User: The target is phytanoyl-CoA dioxygenase: MEFPIFQVSLQHYSIRNWEEKKKPLLDKIPTGDYTDFMAYQRDLAVPPYLDELSDCVEEEIAHFQQSYPCPVVITNAWTETARQYDYHPVHQHGATGFSAILYLKFSPQCHEATKFYSPFNDPATGDLLEYQPFVKEGDLVIFPSYLLHEGPMNKSKEERTIVSFNIMGEDSFNAYNAGAQR

The starting binder is a nanobody, numbered sequentially along its chain: EVQLVESGGGLVQPGGSLRLSCAASGVKGIPFVMGWFRQAPGKGREFVATHFNVLLSSRTNYADSVKGRFTISRDNAGNSVYLQMNSLRAEDTAVYYCLFASLGPGPSSFFYGYWGQGTQVTVSS

This is the structural model for those sequences.
Amino acid sequence: MEFPIFQVSLQHYSIRNWEEKKKPLLDKIPTGDYTDFMAYQRDLAVPPYLDELSDCVEEEIAHFQQSYPCPVVITNAWTETARQYDYHPVHQHGATGFSAILYLKFSPQCHEATKFYSPFNDPATGDLLEYQPFVKEGDLVIFPSYLLHEGPMNKSKEERTIVSFNIMGEDSFNAYNAGAQR
Amino acid sequence: EVQLVESGGGLVQPGGSLRLSCAASGVKGIPFVMGWFRQAPGKGREFVATHFNVLLSSRTNYADSVKGRFTISRDNAGNSVYLQMNSLRAEDTAVYYCLFASLGPGPSSFFYGYWGQGTQVTVSS
């Protein structure tokens, strides 16, 4: 008898009422730079699009919360806008919690979705397994923060914009900061 | 630069009350989280209370040892956080630190949290 012992899952949503939610959010996204990842944290500010993002993903995060074993908090948010030949190298967001990607400006005809890498090798070849979700503009993908992933190079002249944010358990945040004195 | 100053600590009898304050300067918005932690002599720092200003809702969270006795609150501008401590016990004796933070753990070099210097609370007969 064969049975699974470890599983990795990705949650995939299409944002409800996307056509109404897109413009208010997009109008608040900073322009000019590839990312605003570090723009707000030092001054303890929030991104200017935080309310629009929250309104946009509210229903889908509430659904995600039902499957998570404890209350969660959203700990940060940032944008990435890839122009032609921009990419984001392989990385991960930490050992705990979840990360989310909202595809804000995205055209399947010329853009690629985020590519994910399995934490397990294929036993037949030794290669890392890869997964690229089929997404459209207005889709939200939620995945464990430890998953290696990348933003593939945008070879098109059309800008590709995502909004990303991290999610963690309230208890994990409190425990981390209790131990962070060193 | 963000700077935090705690106040309101002191000596109090068991059963008494104190109100701690933490005033921030250099803050340009409402942080994602504000909180109180404490450290008793010879012990590690422990969680007391946090107020999360999260995307979907605000939440408060308390250590089990202080639930029903302590209340965290903040001003509307987000520049100050308070801890009302009632029914104080000897085991509440510690240095209390406030925390303002805009991020949780992620890629390890991007966490931003600011701590105050601490205020002493001593509960003794």
């Amino acid at each position: 008898m064969e049975f699974p012992i470890f599983q990795v899952s990705l949650q995939h949503y299409s944002i409800r009422n996307w056509e109404e939610k897109k413009k208010p959010l997009l109008d608040k996204i900073p322009t000019g730079d590839y990312t605003d990842f570090m723009a707000y944290q030092r001054d303890l500010a929030v991104p200017p699009y935080l309310d629009e993002l929250s309104d946009c993903v509210e229903e889908e995060i509430a659904h995600f919360q039902q499957s998570y074993p404890c209350p969660v908090v959203i700990t940060n948010a940032w944008t990435e806008t890839a122009r032609q030949y921009d990419y984001h190298p392989v990385h991960q967001h930490g050992a705990t919690g979840f990360s989310a990607i909202l595809y804000l400006k995205f055209s399947p005809q010329c853009h690629e979705a985020t590519k994910f890498y399995s934490p397990f090798n294929d036993p037949a070849t030794g290669d890392l397994l890869e997964y690229q979700p089929f997404v459209k503009e207005g889709d939200l993908v939620i995945f464990p923060s430890y998953l290696l992933h990348e933003g593939p190079m945008n070879k098109s002249k059309e800008e590709r914009t995502i909004v990303s944010f991290n999610i963690m358990g309230e208890d994990s945040f409190n425990a981390y900061n209790a131990g962070a004195q060193r | 630069e963000v700077q935090l100053v705690e106040s309101g600590g002191g000596l109090v009898q068991p059963g008494g009350s104190l109100r701690l304050s933490c005033a921030a300067s250099g803050v340009k918005g409402i942080p994602f989280v504000m909180g109180w932690f404490r450290q008793a002599p010879g012990k590690g720092r422990e969680f007391v209370a946090t107020h999360f200003n999260v995307l979907l809702s605000s939440r408060t969270n308390y250590a089990d040892s202080v639930k029903g006795r302590f209340t965290i609150s903040r001003d509307n501008a987000g520049n100050s956080v308070y801890l009302q401590m009632n029914s104080l016990r000897a085991e509440d004796t510690a240095v209390y630190y406030c925390l303002f933070a805009s991020l949780g753990p992620g890629p390890s070099s991007f966490f931003y949290g600011y701590w105050g210097q601490g205020t002493q609370v001593t509960v003794s007969s």

Where does it sit?

Expert: On the target, CDR1 lies against D43 and L44 and reaches across the V73 to N76 strand. CDR2 meets that strand, the helix around S54, and E170. CDR3 lies by Q41, N76 and Y176, while framework residues cover N174 to Q181. All structures and outcomes here are computed predictions and may not reflect real binding.

User: Binder F52 in CDR2 rests on target V73, E170 and F173, while G29 grazes target L44 and P107 grazes Q92 and H93. How is predicted binding affected by G29R+F52R+P107S?

Expert: Negatively. No reliable pose emerges. Putting a charge on a largely hydrophobic patch may be costly, though the three substitutions are not separated.

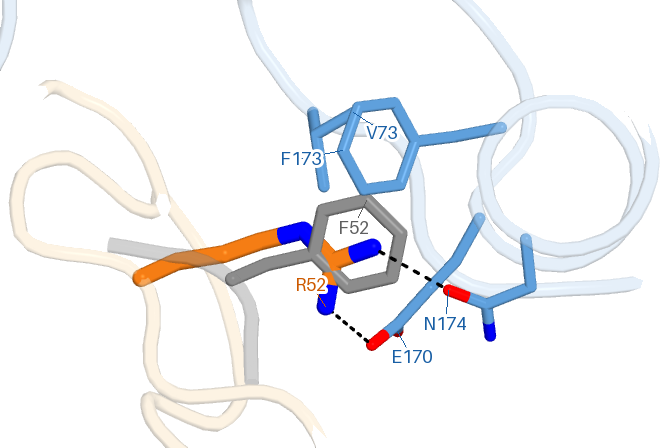
F52R beside target V73, E170, F173 and N174, with the old side chain gray, the new one orange and target residues blue. Only one of the repeated predictions is pictured each time, with dashes for its possible hydrogen bonds; the discussion ignores those that don't recur across predictions.

User: In CDR1, G26 brushes target D43 and P31 leans on L44; G106 in CDR3 skims target H93. Which direction does modelled binding move with G26K+P31T+G106P?

Expert: Nowhere; it stays about flat. P106 picks up target F37, but K26 finds no lasting partner, T31 only grazes L44, and binder K28 loses its backbone hydrogen bond to target D43. Gains and losses may cancel.

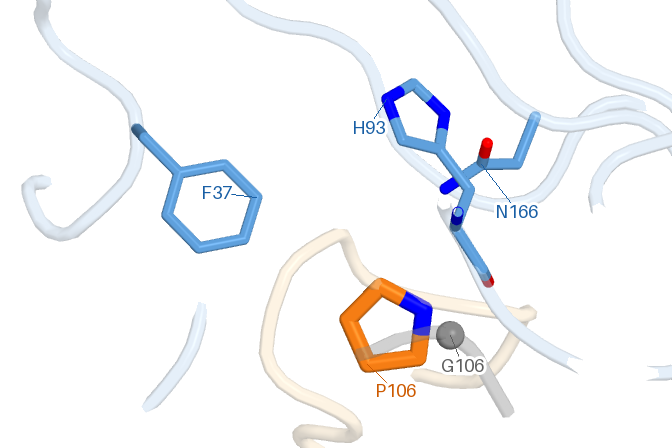
G106P with target F37, H93 and N166.

User: In CDR3, S102 hydrogen-bonds to the target's Q41 backbone and touches L44, while A101 and G106 lightly touch target L44 and H93, respectively. Is the A101I+S102L+G106L variant expected to enhance binding?

Expert: No, it is expected to reduce binding, and its placement is uncertain. Three bulkier side chains may crowd the loop, and leucine cannot make the serine's side-chain hydrogen bond.

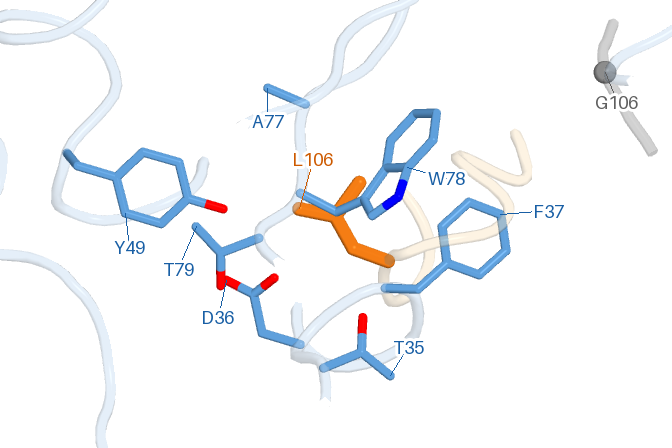
G106L overlaid on the earlier pose, near target F37, Y49 and W78.

User: Binder Y112 lies against target M38, Q41 and R42, and A101 grazes L44. Is A101L+Y112K a weaker or stronger predicted partner for the target?

Expert: Weaker, it appears, with no dependable pose. Lysine gives up a broad ring and could bring positive charge near target R42; the leucine may also lack room.

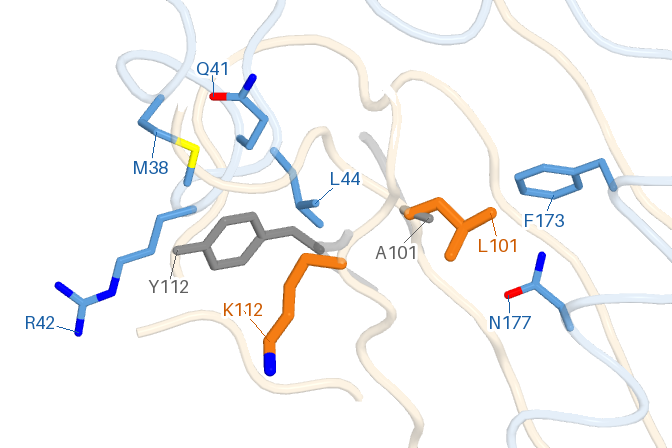
A101L+Y112K overlaid on the earlier pose, near target M38, Q41, R42, L44 and F173.

User: Binder G104 skims target T75, and A101 skims L44. Is complex formation predicted to be favoured or disfavoured by A101P+G104F?

Expert: Disfavoured. The binder has no well-defined placement. Proline restricts the backbone and replacing glycine removes flexibility, so CDR3 may be unable to take the shape it needs.

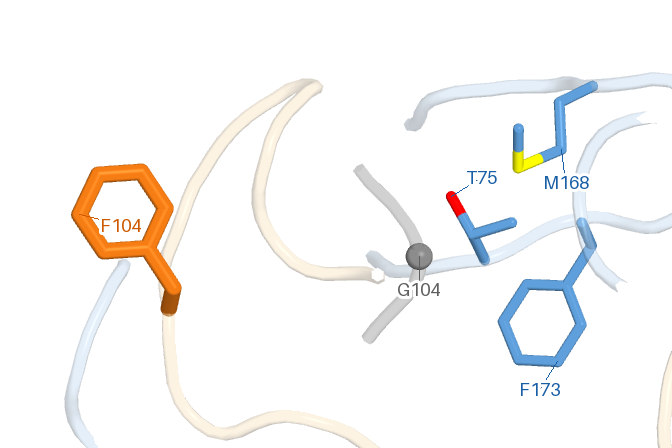
G104F overlaid on the earlier pose, near target T75, M168 and F173.

User: In CDR1, V27 touches target L44 and V33 touches F173; L56 in CDR2 meets target E58 and I61. How is modelled binding affected by V27R+V33A+L56W?

Expert: Very positively, and this variant becomes the incumbent. All three positions keep their partners. Binder F32 leaves target V46, L50 and I74 and, along with binder T50, gains target F173, while binder N61 gains a hydrogen bond to target N174. The smaller A33 may let F173 nestle closer, but no single substitution can take the credit.

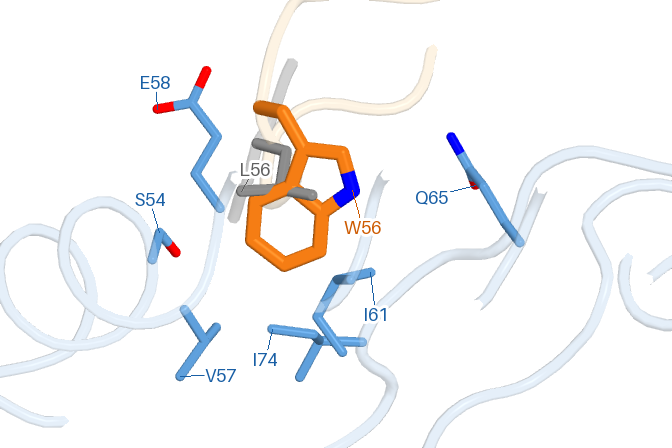
L56W with target S54, V57, E58 and I61.

User: Binder F52 covers target V73, E170 and F173, and L103 in CDR3 contacts target V46, P47, T75 and N76. Which direction does predicted binding move with F52R+L103H?

Expert: Sharply downward from the incumbent, with no trustworthy pose. Both substitutions make hydrophobic contacts more polar. F52R now features in two losses, suggesting that a possible pairing with target E170 does not replace the ring's packing.

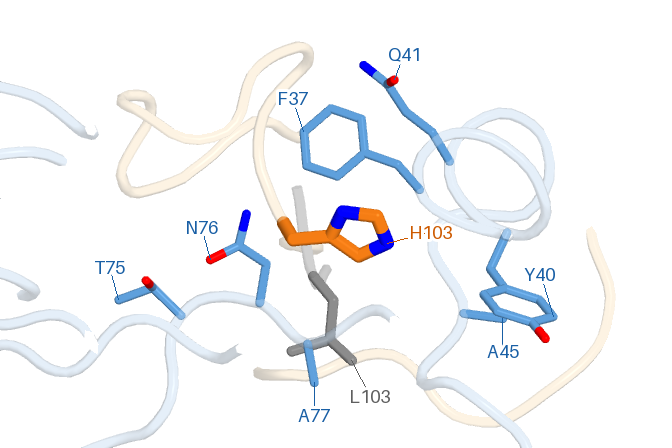
L103H with target Q41, A45, T75 and N76.

User: Binder Y112 now rests on target Q41, and F52 on V73, E170 and F173. Is the F52W+Y112D variant predicted to enhance binding?

Expert: No, it is predicted to reduce binding greatly. W52 keeps the same partners, but D112 only brushes target L44. CDR1 rearranges: I30 and F32 gain target V46, while K28 loses target D43 and F32 loses F173. The larger ring may displace F32, or losing the tyrosine may loosen CDR3.

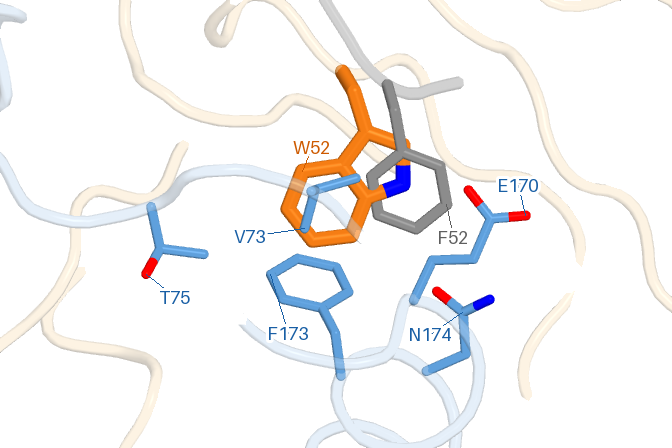
F52W with target V73, T75, E170 and F173.

User: Binder A101 now sits against target F173, and S102 against L44. Is A101D+S102P a weaker or stronger partner in the predictions?

Expert: Much weaker, it appears, and no clear pose is found. A carboxylate against an aromatic face is probably costly, and proline may distort the loop.

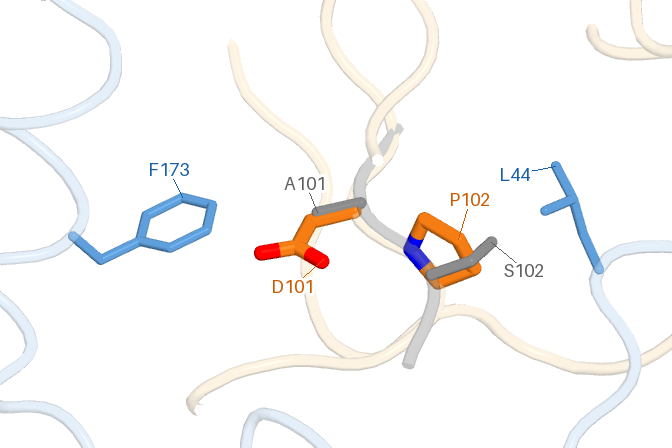
A101D+S102P overlaid on the earlier pose, near target L44 and F173.

User: Binder L103 contacts target V46, P47, T75 and N76, and Y114 touches L44. Is modelled complex formation favoured or disfavoured by L103A+Y114H?

Expert: Favoured, making this the incumbent. A103 retains only target N76, and H114 stays on L44. The shrinking contacts don't explain the gain. A small residue at 103 may let CDR3 settle, which would fit the loss with histidine there, but H114 could also contribute.

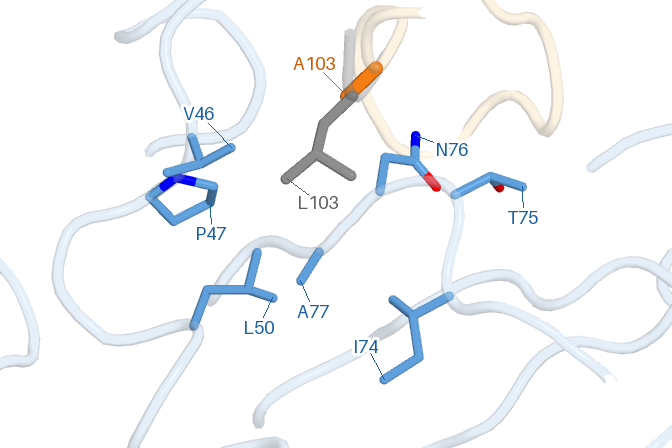
L103A with target V46, P47, T75 and N76.

User: Binder R59 touches target P71 and forms a salt bridge with E170. A101 meets target F173, and F111 spans M168, F173 and Y176. How is predicted binding affected by R59K+A101F+F111Y?

Expert: Very negatively; the pose becomes unreliable. Lysine keeps the charge but has less reach, and tyrosine adds a hydroxyl to a hydrophobic cluster. Crowding at 101 is a plausible cause, since every replacement of that alanine has come with a loss, though never alone.

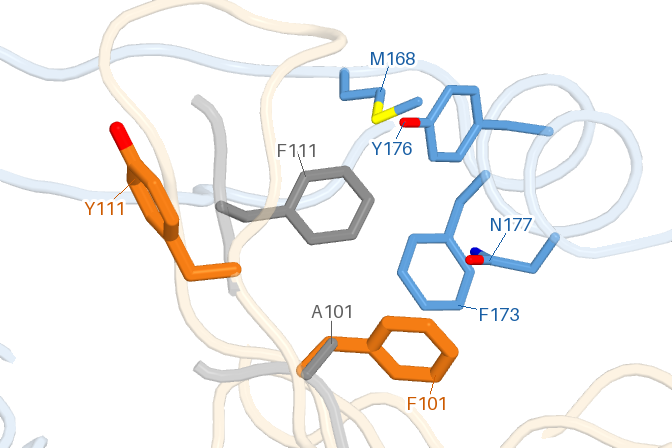
A101F+F111Y overlaid on the earlier pose, near target M168, F173, Y176 and N177.

User: Binder F32 bridges target V73, T75 and F173, while F110 grazes N76. Which direction does computed binding move with F32I+F110P?

Expert: Downward. I32 keeps only target T75, and P110 brushes T75 and N76. Binder R45 and S102 gain contacts with target Q181 and L44, respectively, but backbone hydrogen bonds from binder K28 to target D43 and binder R45 to target G179 disappear. Isoleucine seems too short to link the strand with F173.

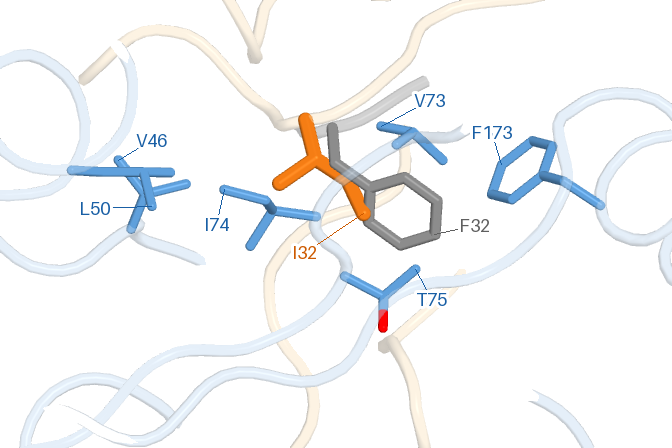
F32I with target V73, T75 and F173.

User: In CDR2, V54 rests on target I74, and W56 now has no persistent contact. Is the V54T+W56G variant expected to enhance binding?

Expert: Yes, it enhances predicted binding and becomes the incumbent. T54 hydrogen-bonds to the target's I74 backbone, and G56 skims target S54 and E58. Threonine has valine's shape plus a hydroxyl, which probably suits a strand edge. The tryptophan evidently is dispensable here, although the two effects are not separated.

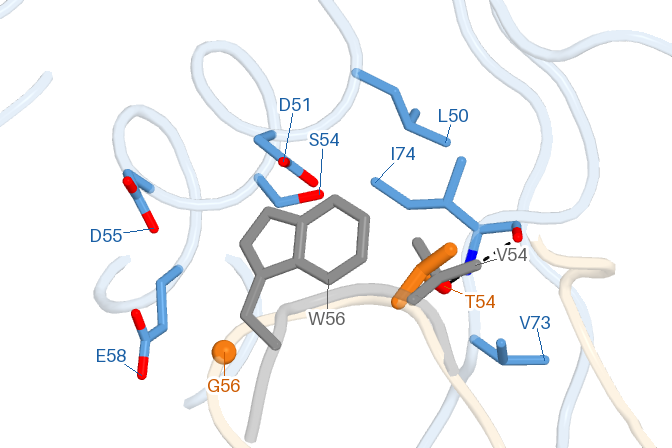
V54T+W56G with target S54, E58, V73 and I74.

User: The backbone of binder G104 hydrogen-bonds to target N76, and P105 leans on target Q41. Is G104S+P105A a weaker or stronger modelled partner?

Expert: Weaker, it appears. The hydrogen bond goes, leaving S104 only light contact with target Q41, T75 and N76, and A105 with F37, Y40 and Q41. The glycine-proline pair may shape a turn that presents the backbone to N76.

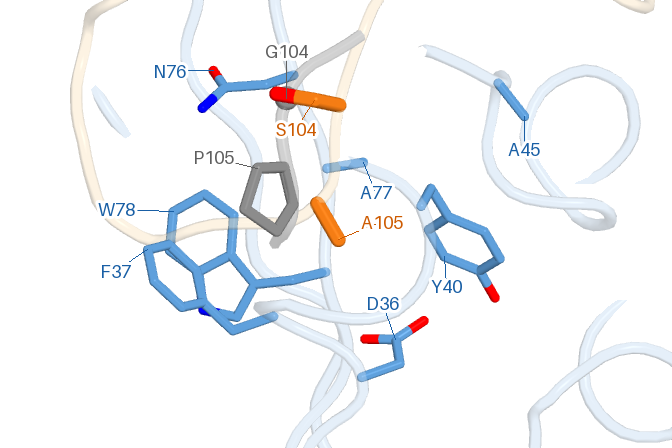
G104S+P105A near target F37, Y40, N76 and W78, with the old binder overlaid on the new pose.

User: Binder S109 hydrogen-bonds to the target's H93 backbone through both its backbone and its side chain, and touches N166; G104 bonds to target N76. Is complex formation expected to be favoured or disfavoured by G104S+S109I?

Expert: Disfavoured. I109 keeps the backbone bond and the N166 contact but lacks the hydroxyl, and binder F111 gaining target N177 does not compensate. S104 again loses the N76 bond, strengthening the inference that this position needs glycine.

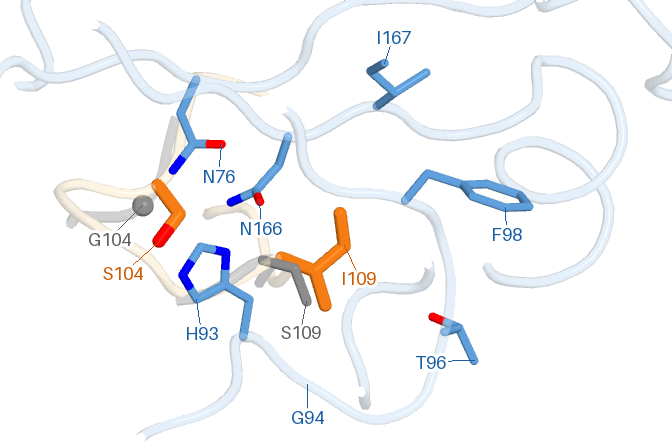
G104S+S109I with target N76, H93 and N166.

User: Binder S57 has no regular partner, P105 meets target Q41, and F111 lies on target M168, F173 and Y176. How is predicted binding affected by S57G+P105F+F111I?

Expert: Very negatively, and the binder adopts a different pose. F105 reaches target F37, W78 and H88 and forms a backbone hydrogen bond with N166, I111 moves to target Q41, and G57 stays unengaged. The new contacts apparently cannot make up for leaving the hydrophobic cluster around F173.

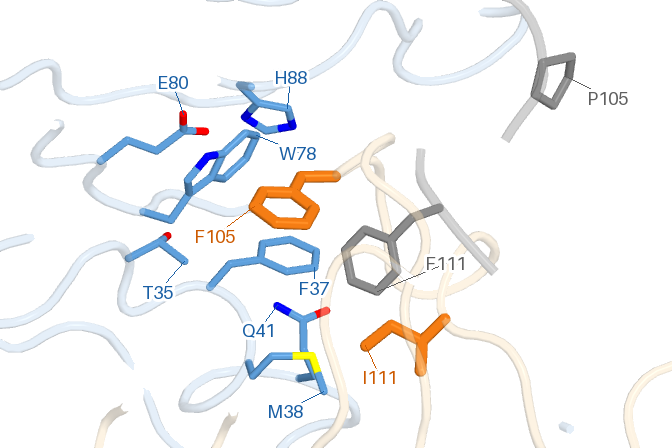
P105F+F111I near target F37, Q41, W78 and H88, with the old binder overlaid on the new pose.

User: Binder K28 now only skims target D43 to V46, and G106 skims target F37, N76 and W78. Which direction does modelled binding move with K28T+G106S?

Expert: Nowhere, really, so the incumbent stays. Both new residues make only glancing contacts. Binder V2 gains target D43 and L44, and F100 gains L44, perhaps offsetting the backbone hydrogen bonds lost from binder S108 to target N76 and N166 and from S109 to H93.

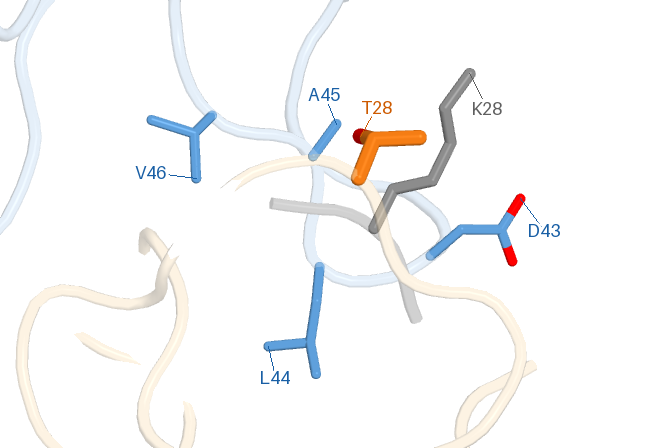
K28T with target D43, L44, A45 and V46.

User: Which design is best overall?

Expert: The one carrying V27R+V33A+V54T+L56G+L103A+Y114H, which has a confidently modelled interface and is predicted to bind far better than the start: EVQLVESGGGLVQPGGSLRLSCAASGRKGIPFAMGWFRQAPGKGREFVATHFNTLGSSRTNYADSVKGRFTISRDNAGNSVYLQMNSLRAEDTAVYYCLFASAGPGPSSFFYGHWGQGTQVTVSS

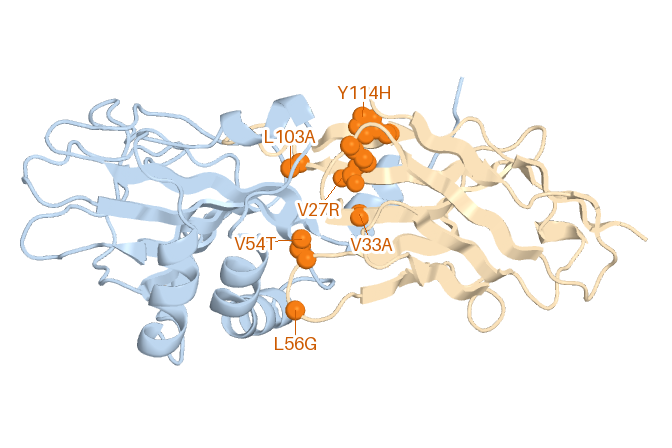
The whole final complex, with the target pale blue, the binder pale orange and side chains that differ from the start as orange spheres.

User: What does this target want from a binder?

Expert: The predictions favour a close hydrophobic fit around target F173 and V73, with phenylalanines at binder 32, 52 and 111 and small alanines at 33 and 101. Polar contacts surround that core: binder R59 pairs with target E170, T50 and N61 bond to target N174, and T54 bonds to the target's I74 backbone. Framework F37, R45 and F47 cover the target from N174 to Q181.

In CDR3 they favour a compact loop, with alanine at 103, glycine at 104, proline at 105 and 107, and serine at 109, whose backbone can bond to target N76, H93 and N166. Binder 26, 28, 31 and 106 tolerate some change, and 56 needs no side chain.

They argue against charge at binder 52, 101 or 112, bulk at 101 to 104, and disturbing the phenylalanines around target F173. Because the substitutions all come in groups, each of these preferences remains an inference.